Interviewer: The target is an HPt domain-containing protein from Notoacmeibacter.

Target sequence: MILARKIQSVAFDRPGGERCAKSKGRPIDLDHLSEQTFGDRALGEEVLRLFCTQVQQSAASLKHASSEERHFLAHALKGSARGVGAMDLADVAARLESDRDNDQALGELFTEIERVQEFCASILR

Starting minibinder: GPLTPEERADRQRKKQGHLAFARNIMNFAEFYANKYKYEIGDKEQTKKYQNYYQKMLATYKKVEKKQ

Co-folded model of the target and the binder:
């Protein structure tokens, strides 16, 4: 069992045995998360749980969001996602923030939210 | 030994990065706590977001103490 690898704390191996570290395979850069949490595995897990809570609640709110609320949610997700290393999510959130009526960006945001939620479920349980 | 000046500066930058992240989550939680309290009137959702705010604040305080 490789518990440390799920959080990638002290065993912050370079991602990828199959491709370069920045392949599109993971929605969260765990090396970045580890740096932001000082290699503290328990803190990193707690931070990730709190971020995933935001992501889940944002998805629920976006389903009925006004234009103003959509902008707020996109702005908030952009900032939090950059903080934990969820850079694809941050990029899509930034596009929706700059054009809140962009239906393609909204659809991509839901897709990236799903990727983040699935990833968090796989490593946090 | 003790950290070099460069290492201490790097730790301070990472510390400030986490504190900024935590404040962003706390602002998100505060926004919805206020919406449910003052616009919708849903006490359960209000308390849920207030508790969420407090959980994030706890991580803020942990990091604030790091050297």
């Amino acid at each position: 069992m490789i518990l440390a690898r799920k959080i990638q704390s002290v065993a912050f191996d370079r991602p990828g045995g199959e491709r370069c570290a920045k392949s599109k395979g993971r929605p969260i850069d765990l090396d970045h998360l580890s740096e932001q949490t000082f290699g503290d595995r328990a803190l990193g897990e707690e931070v990730l749980r709190l971020f995933c809570t935001q992501v889940q609640q944002s998805a629920a709110s976006l389903k009925h969001a006004s234009s103003e609320e959509r902008h707020f949610l996109a702005h908030a997700l952009k900032g939090s996602a950059r903080g934990v290393g969820a850079m694809d999510l941050a990029d899509v959130a930034a596009r929706l923030e700059s054009d809140r009526d962009n239906d393609q960006a909204l659809g991509e945001l839901f897709t990236e939210i799903e990727r983040v939620q699935e990833f968090c479920a796989s490593i946090l349980r | 030994g003790p950290l070099t000046p460069e290492e201490r500066a790097d730790r301070q930058r990472k510390k400030q990065g986490h504190l900024a992240f935590a404040r962003n989550i706390m602002n998100f939680a505060e926004f919805y706590a206020n919406k449910y309290k003052y616009e919708i009137g849903d006490k359960e959702q209000t308390k849920k977001y207030q508790n969420y705010y407090q959980k994030m604040l706890a991580t803020y305080k942990k990091v604030e103490k790091k050297q």

Designer: All structures and effects here are computed predictions, not measurements, and real binding may differ.

Interviewer: The binder's F28, in helix 1, rests against target Q54 and L73. What does F28K do?

Designer: It is predicted to bind far worse than the starting design, our reference. The binder sits differently, with K28 still touching target Q54 and hydrogen bonding to S80, but leaving L73. A charged, flexible chain probably cannot cover that leucine as a ring does.

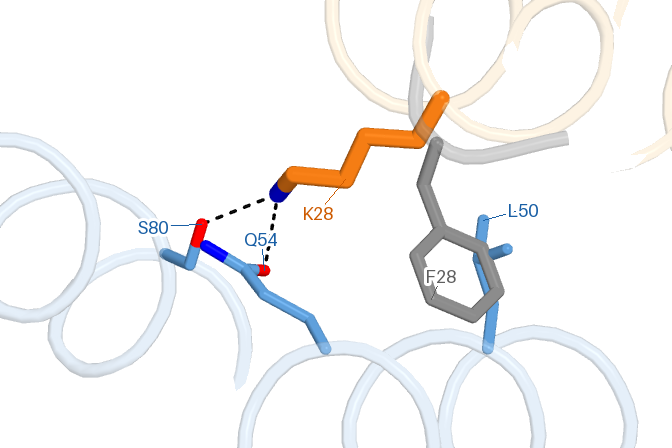
F28K near target L50, Q54 and S80, with the old binder overlaid on the new pose, the old side chain gray, the new one orange and target residues blue. The close-ups each come from a single predicted structure, whose polar contacts are dashed; the discussion ignores those that don't recur across predictions.

Interviewer: Binder F31 touches target F72, while binder K62, in helix 2, has no steady partner. What about F31E+K62Q?

Designer: The modelled interaction gets much weaker, and the binder has no reliable placement. Losing the contact between two aromatic rings is a plausible cause, though the replacements are not separated.

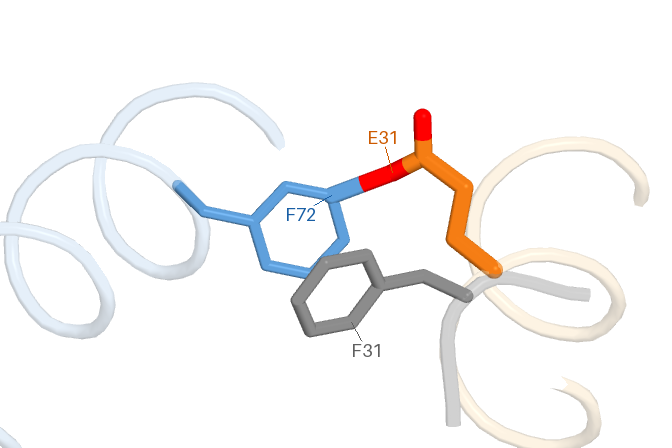
F31E beside target F72.

Interviewer: Binder F21, in helix 1, nestles among target V47, F51, S80, G83 and V84. How does F21H fare?

Designer: Predicted binding is far worse. H21 keeps only target S80, hydrogen bonding to its backbone. Binder H18 picks up target V47, but contacts with target E35, F38 and L43 disappear. Histidine seems too polar for this largely hydrophobic pocket.

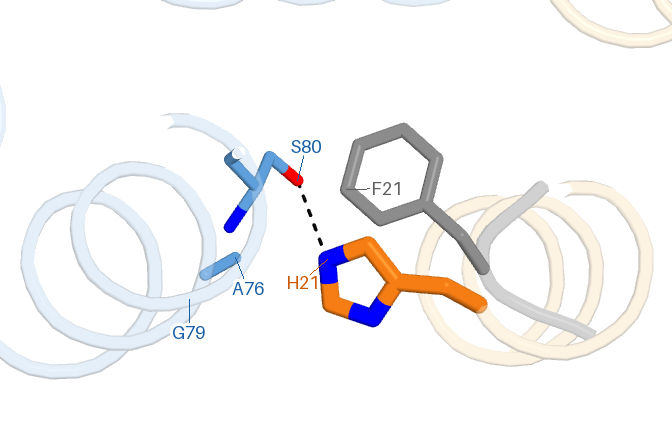
F21H with target A76, G79 and S80, the old binder overlaid on the new pose.

Interviewer: Back at the ring touching target Q54 and L73, what happens with F28E?

Designer: This mutant is expected to bind far more weakly, and its position is uncertain. Both charges fare badly here, which suggests that the hydrophobic ring is what matters.

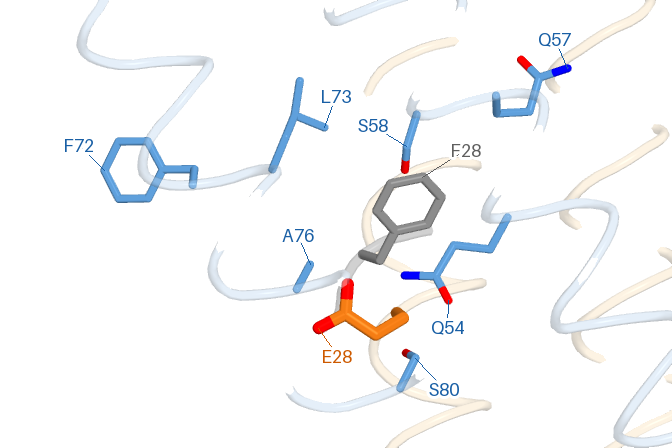
F28E among target Q54, Q57, S58, F72, L73, A76 and S80.

Interviewer: F21I+N24L changes that pocket phenylalanine along with binder N24, which touches target G79 and hydrogen bonds to S80 and the A76 backbone. What follows?

Designer: The pair greatly diminishes predicted binding, leaving no dependable arrangement. Isoleucine may fill the pocket poorly, and leucine's side chain cannot make those hydrogen bonds. Either or both could be responsible.

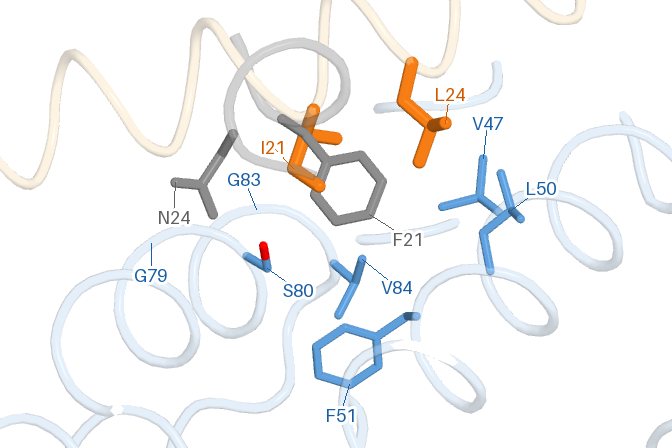
F21I+N24L with target V47, L50, F51, G79, S80, G83 and V84.

Interviewer: In helix 2, binder M56 lies against target L50. And M56F?

Designer: It is predicted to bind much worse, with no clear docking position. A rigid ring may not fit where a flexible methionine does, even though both are hydrophobic.

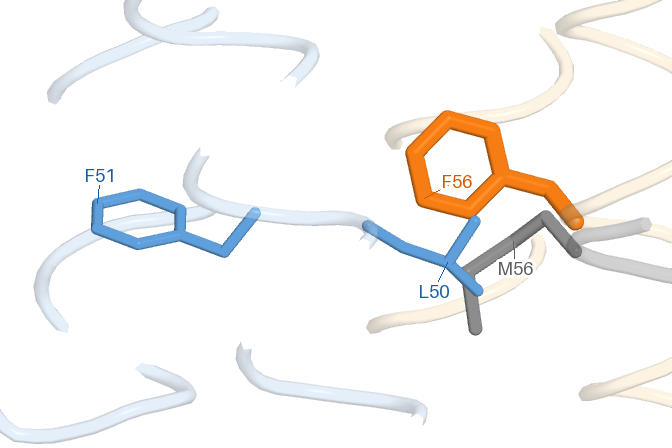
M56F near target L50 and F51.

Interviewer: A turn away, binder Y52 covers target L50, T53 and Q54, hydrogen bonding to the backbones of L50 and Q54. What does Y52T give?

Designer: The modelled interaction gets weaker. T52 only grazes target L50, T53 and Q57, and the hydrogen bonds are gone. Threonine has a hydroxyl too, but apparently lacks the reach.

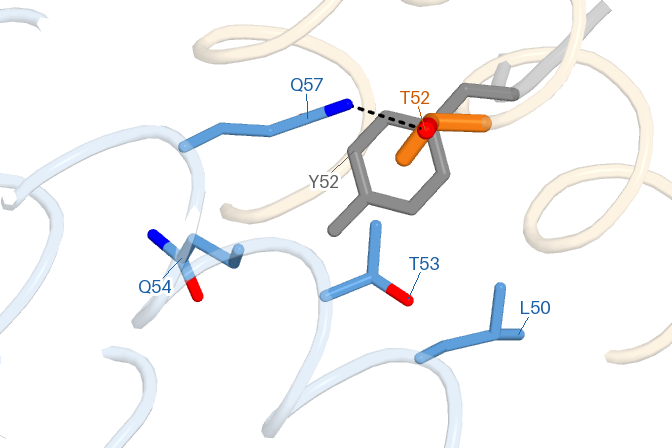
Y52T with target L50, T53, Q54 and Q57.

Interviewer: Binder Y32, in helix 1, contacts target S61, E69 and L73 and hydrogen bonds to E69. How about Y32N?

Designer: That mutant is predicted to bind far more weakly and cannot be placed with confidence. Asparagine is probably too small to combine hydrophobic coverage with a hydrogen bond, as tyrosine does.

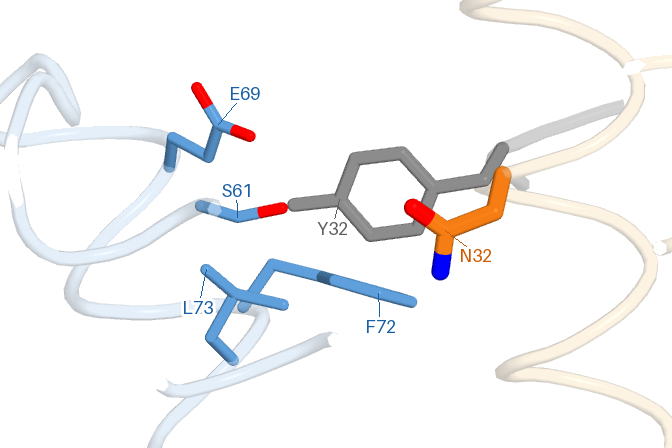
Y32N with target S61, E69, F72 and L73.

Interviewer: K66, in the loop at the binder's end, leans on target F38. What comes of K66I?

Designer: It is predicted to bind better and becomes the reference. I66 keeps the contact with target F38, although binder K15 loses its own. A branched hydrocarbon likely suits that ring better than a charged lysine.

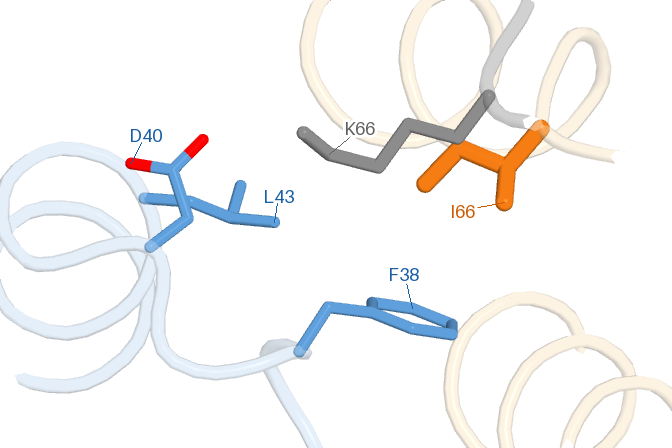
K66I near target F38, D40 and L43.

Interviewer: Binder K48, in helix 2, makes no lasting contact with the target. What about K48F?

Designer: The modelled interaction gets stronger, so the reference now carries K48F+K66I. F48 lies against target Q57, and binder Y32 adds a contact with target F72. The ring may extend the interface by giving the glutamine a flat surface to rest on.

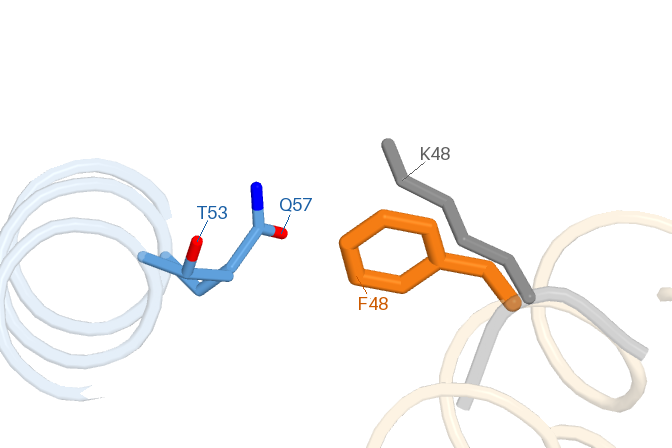
K48F beside target T53 and Q57.

Interviewer: In helix 1, binder G17 just brushes target Q36, and binder N24 hydrogen bonds to target A76 and S80. What does G17Q+N24I do?

Designer: Predicted binding is about the same, so the reference stays. Q17 touches and hydrogen bonds to target Q36, I24 rests on target A76 and G79, and binder Y32 leaves target F72. Gains may offset losses, but the N24 hydrogen bonds look dispensable in this combination.

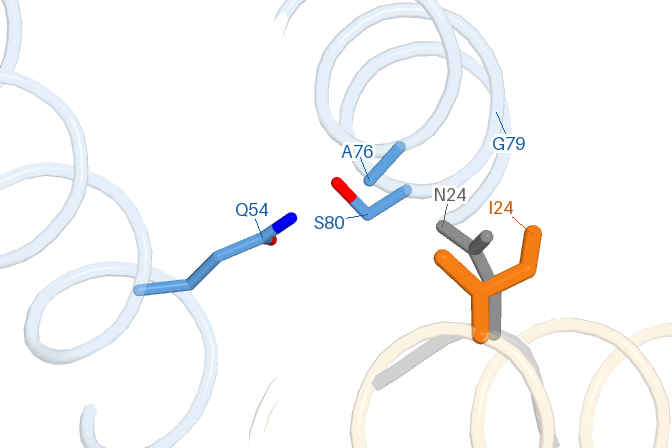
N24I with target Q54, A76, G79 and S80.

Interviewer: Binder V63, late in helix 2, touches target F38. And V63F?

Designer: The modelled interaction holds roughly steady, and the replacement is not kept. F63 reaches target T37, L43 and V47, while binder K14 and H18 gain contacts around target Q36. However, binder K55, T59 and K62 lose theirs with target L50, L43 and D40, respectively. It looks like an even trade.

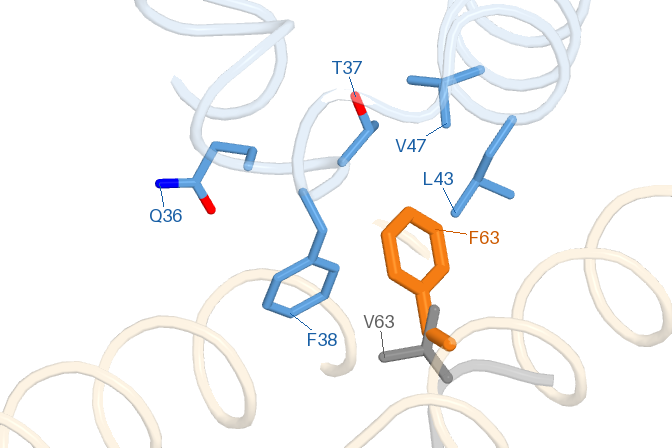
V63F among target Q36, T37, F38, L43 and V47.

Interviewer: In the reference, binder I25 in helix 1 only skims target L50, F51, Q54 and S80. How does I25Y turn out?

Designer: It is predicted to bind far worse, and no trustworthy pose emerges. Light contact need not mean spare room: lying between binder F21 and F28, a tyrosine probably crowds the middle of the interface.

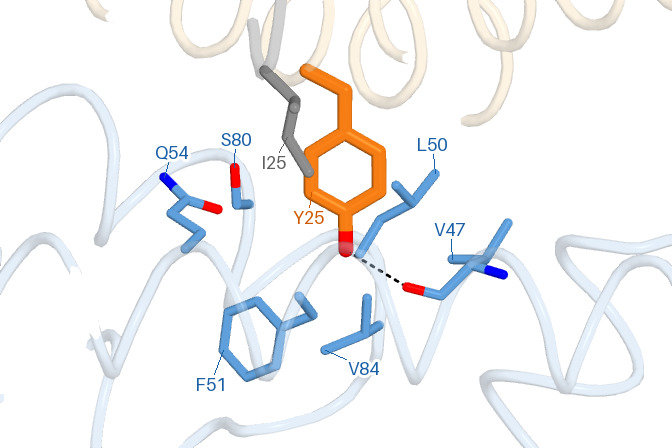
I25Y with target V47, L50, F51, Q54, S80 and V84.

Interviewer: Y52D replaces the tyrosine spanning target L50, T53 and Q54. What is the effect?

Designer: It diminishes predicted binding. D52 touches only target L50, without the backbone hydrogen bonds. Elsewhere, binder F28 loses target L73, and binder Y32 shifts its hydrogen bond from target E69 to S61. As with threonine, a short side chain seems unable to span this patch.

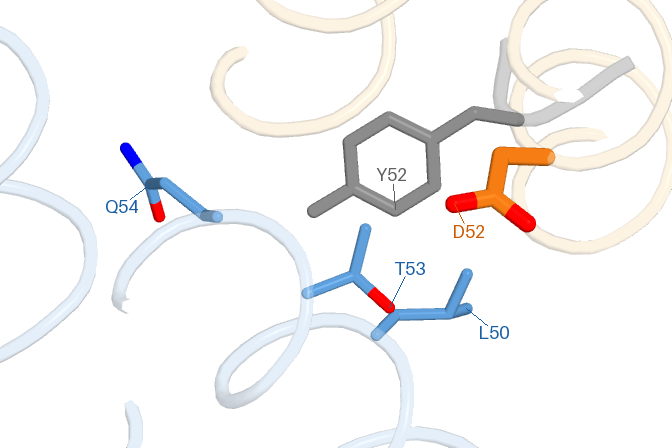
Y52D near target L50, T53 and Q54.

Interviewer: What about F31Y, at the binder ring that meets target F72?

Designer: Expected binding is essentially unchanged, and the reference keeps phenylalanine. Y31 meets target F72 too, suggesting that the ring does the work and the hydroxyl adds little.

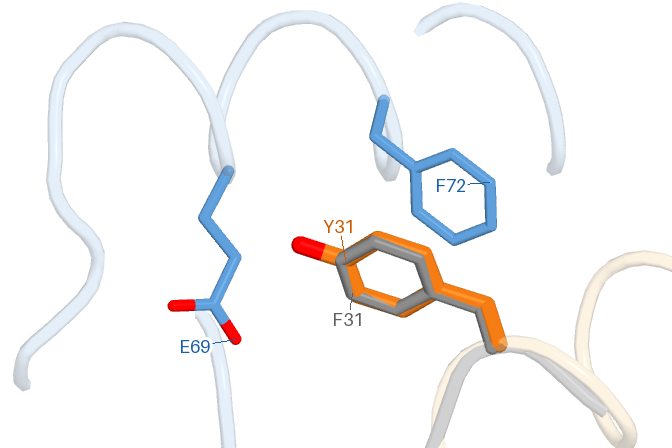
F31Y beside target E69 and F72.

Interviewer: G17V+F21Y alters the glycine near target Q36 and the ring now surrounded by target V47, F51, S80 and V84. What happens?

Designer: The mutant is predicted to bind more weakly. V17 contacts target Q36, while Y21 stays in the pocket and hydrogen bonds to the target's V47 backbone, but loses F51. Burying a hydroxyl may cost more than that bond returns, though the valine could share the blame.

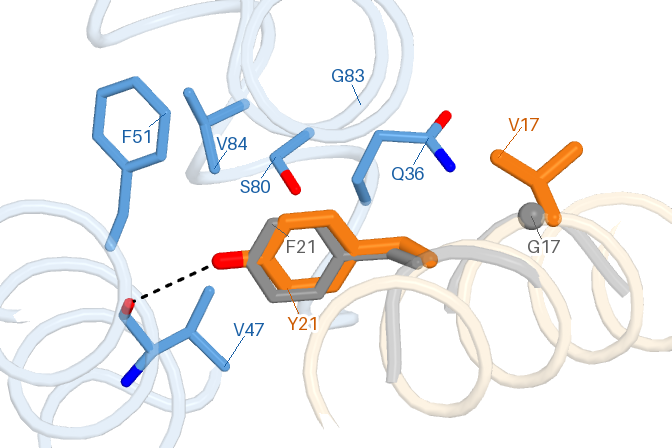
G17V+F21Y with target Q36, V47, F51, S80, G83 and V84.

Interviewer: Binder Y32 touches target S61, E69, F72 and L73, and binder I66 touches target F38. How does Y32S+I66L compare?

Designer: The modelled interaction gets far weaker. S32 has no stable partner, L66 still meets target F38, and several helix 2 contacts rearrange. Losing the tyrosine is the likelier cause, in line with Y32N, although this pair does not isolate it.

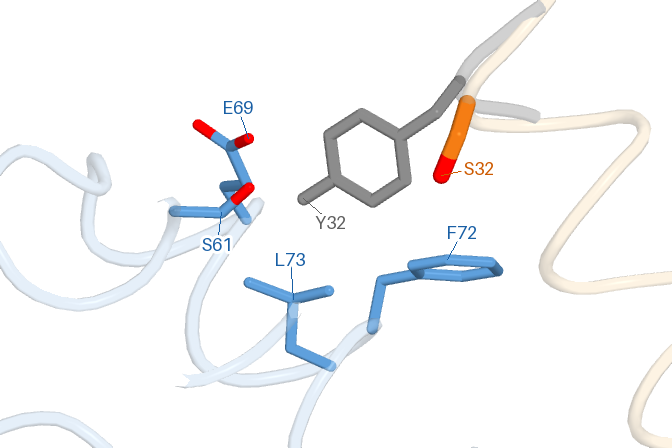
Y32S with target S61, E69, F72 and L73.

Interviewer: Binder F48 rests against target Q57. What does F48R bring?

Designer: It is predicted to bind worse, even though R48 hydrogen bonds to target Q57. With both lysine and arginine behind phenylalanine, this spot appears to prefer a ring to a long, charged chain.

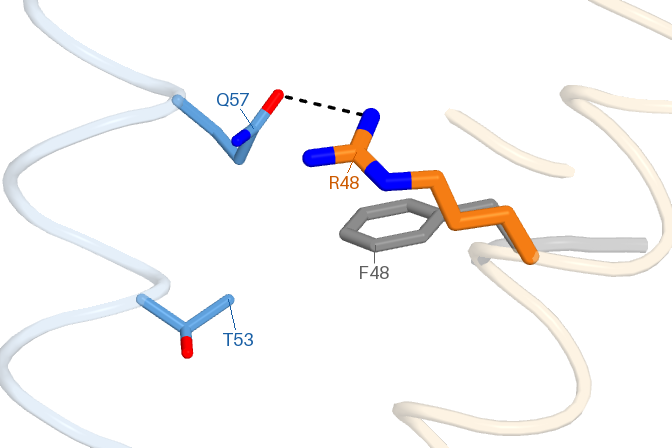
F48R beside target T53 and Q57.

Interviewer: Binder H18, in helix 1, makes only glancing contact with target Q36, L43 and V47, and binder M56 touches target L50. What about H18L+M56A?

Designer: This mutant is predicted to bind more tightly and becomes the reference. L18 settles against target Q36 and T37, and A56 still touches target L50. Binder R11 gains target F38, and binder K14 gains target Q36, including a backbone hydrogen bond. Binder K55, T59 and K62 lose their contacts with target L50, L43 and D40. Leucine may seat helix 1 more snugly, and alanine may fit where phenylalanine seemed too bulky, but neither can be credited alone.

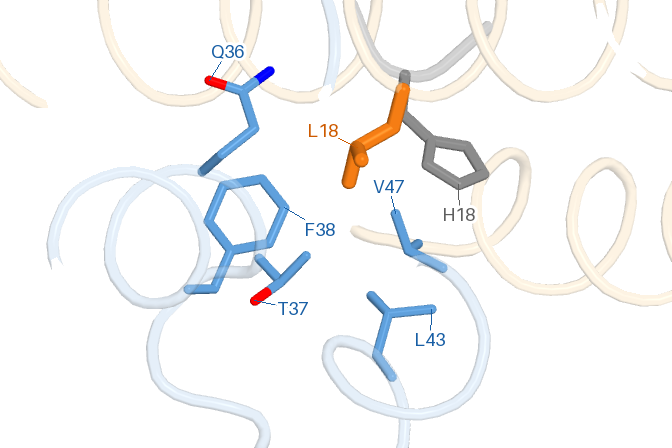
H18L among target Q36, T37, F38, L43 and V47.

Interviewer: Which design comes out best overall?

Designer: The one carrying H18L+K48F+M56A+K66I. It is predicted to bind far better than the start, with a confidently modelled interface.

Its sequence is: GPLTPEERADRQRKKQGLLAFARNIMNFAEFYANKYKYEIGDKEQTKFYQNYYQKALATYKKVEKIQ

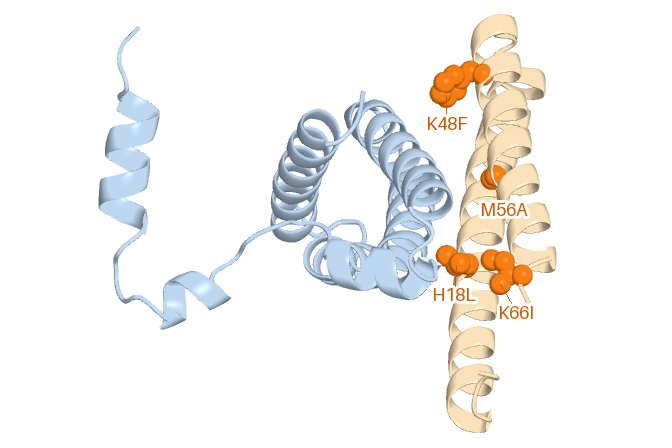
The whole final complex, with the target pale blue, the binder pale orange and side chains that differ from the start as orange spheres.

Interviewer: So what does this target want from a binder?

Designer: The predictions favor an aromatic core. On helix 1, that means phenylalanine at 21 for the pocket around target V47, F51 and V84, phenylalanine at 28 against target L73, either phenylalanine or tyrosine at 31 against target F72, and tyrosine at 32 reaching target E69. On helix 2, they favor tyrosine at 52 across target L50 and Q54, and phenylalanine at 48 beside target Q57.

Around that core, they prefer isoleucine at 66 against target F38, and leucine at 18 together with alanine at 56. Binder N24 supplies hydrogen bonds, though isoleucine is tolerated there alongside Q17. They argue against charged or small polar residues in place of the rings, more polar rings at 21, and bulky aromatics at 25 or 56. In these models, a new hydrogen bond does not by itself make up for a lost ring.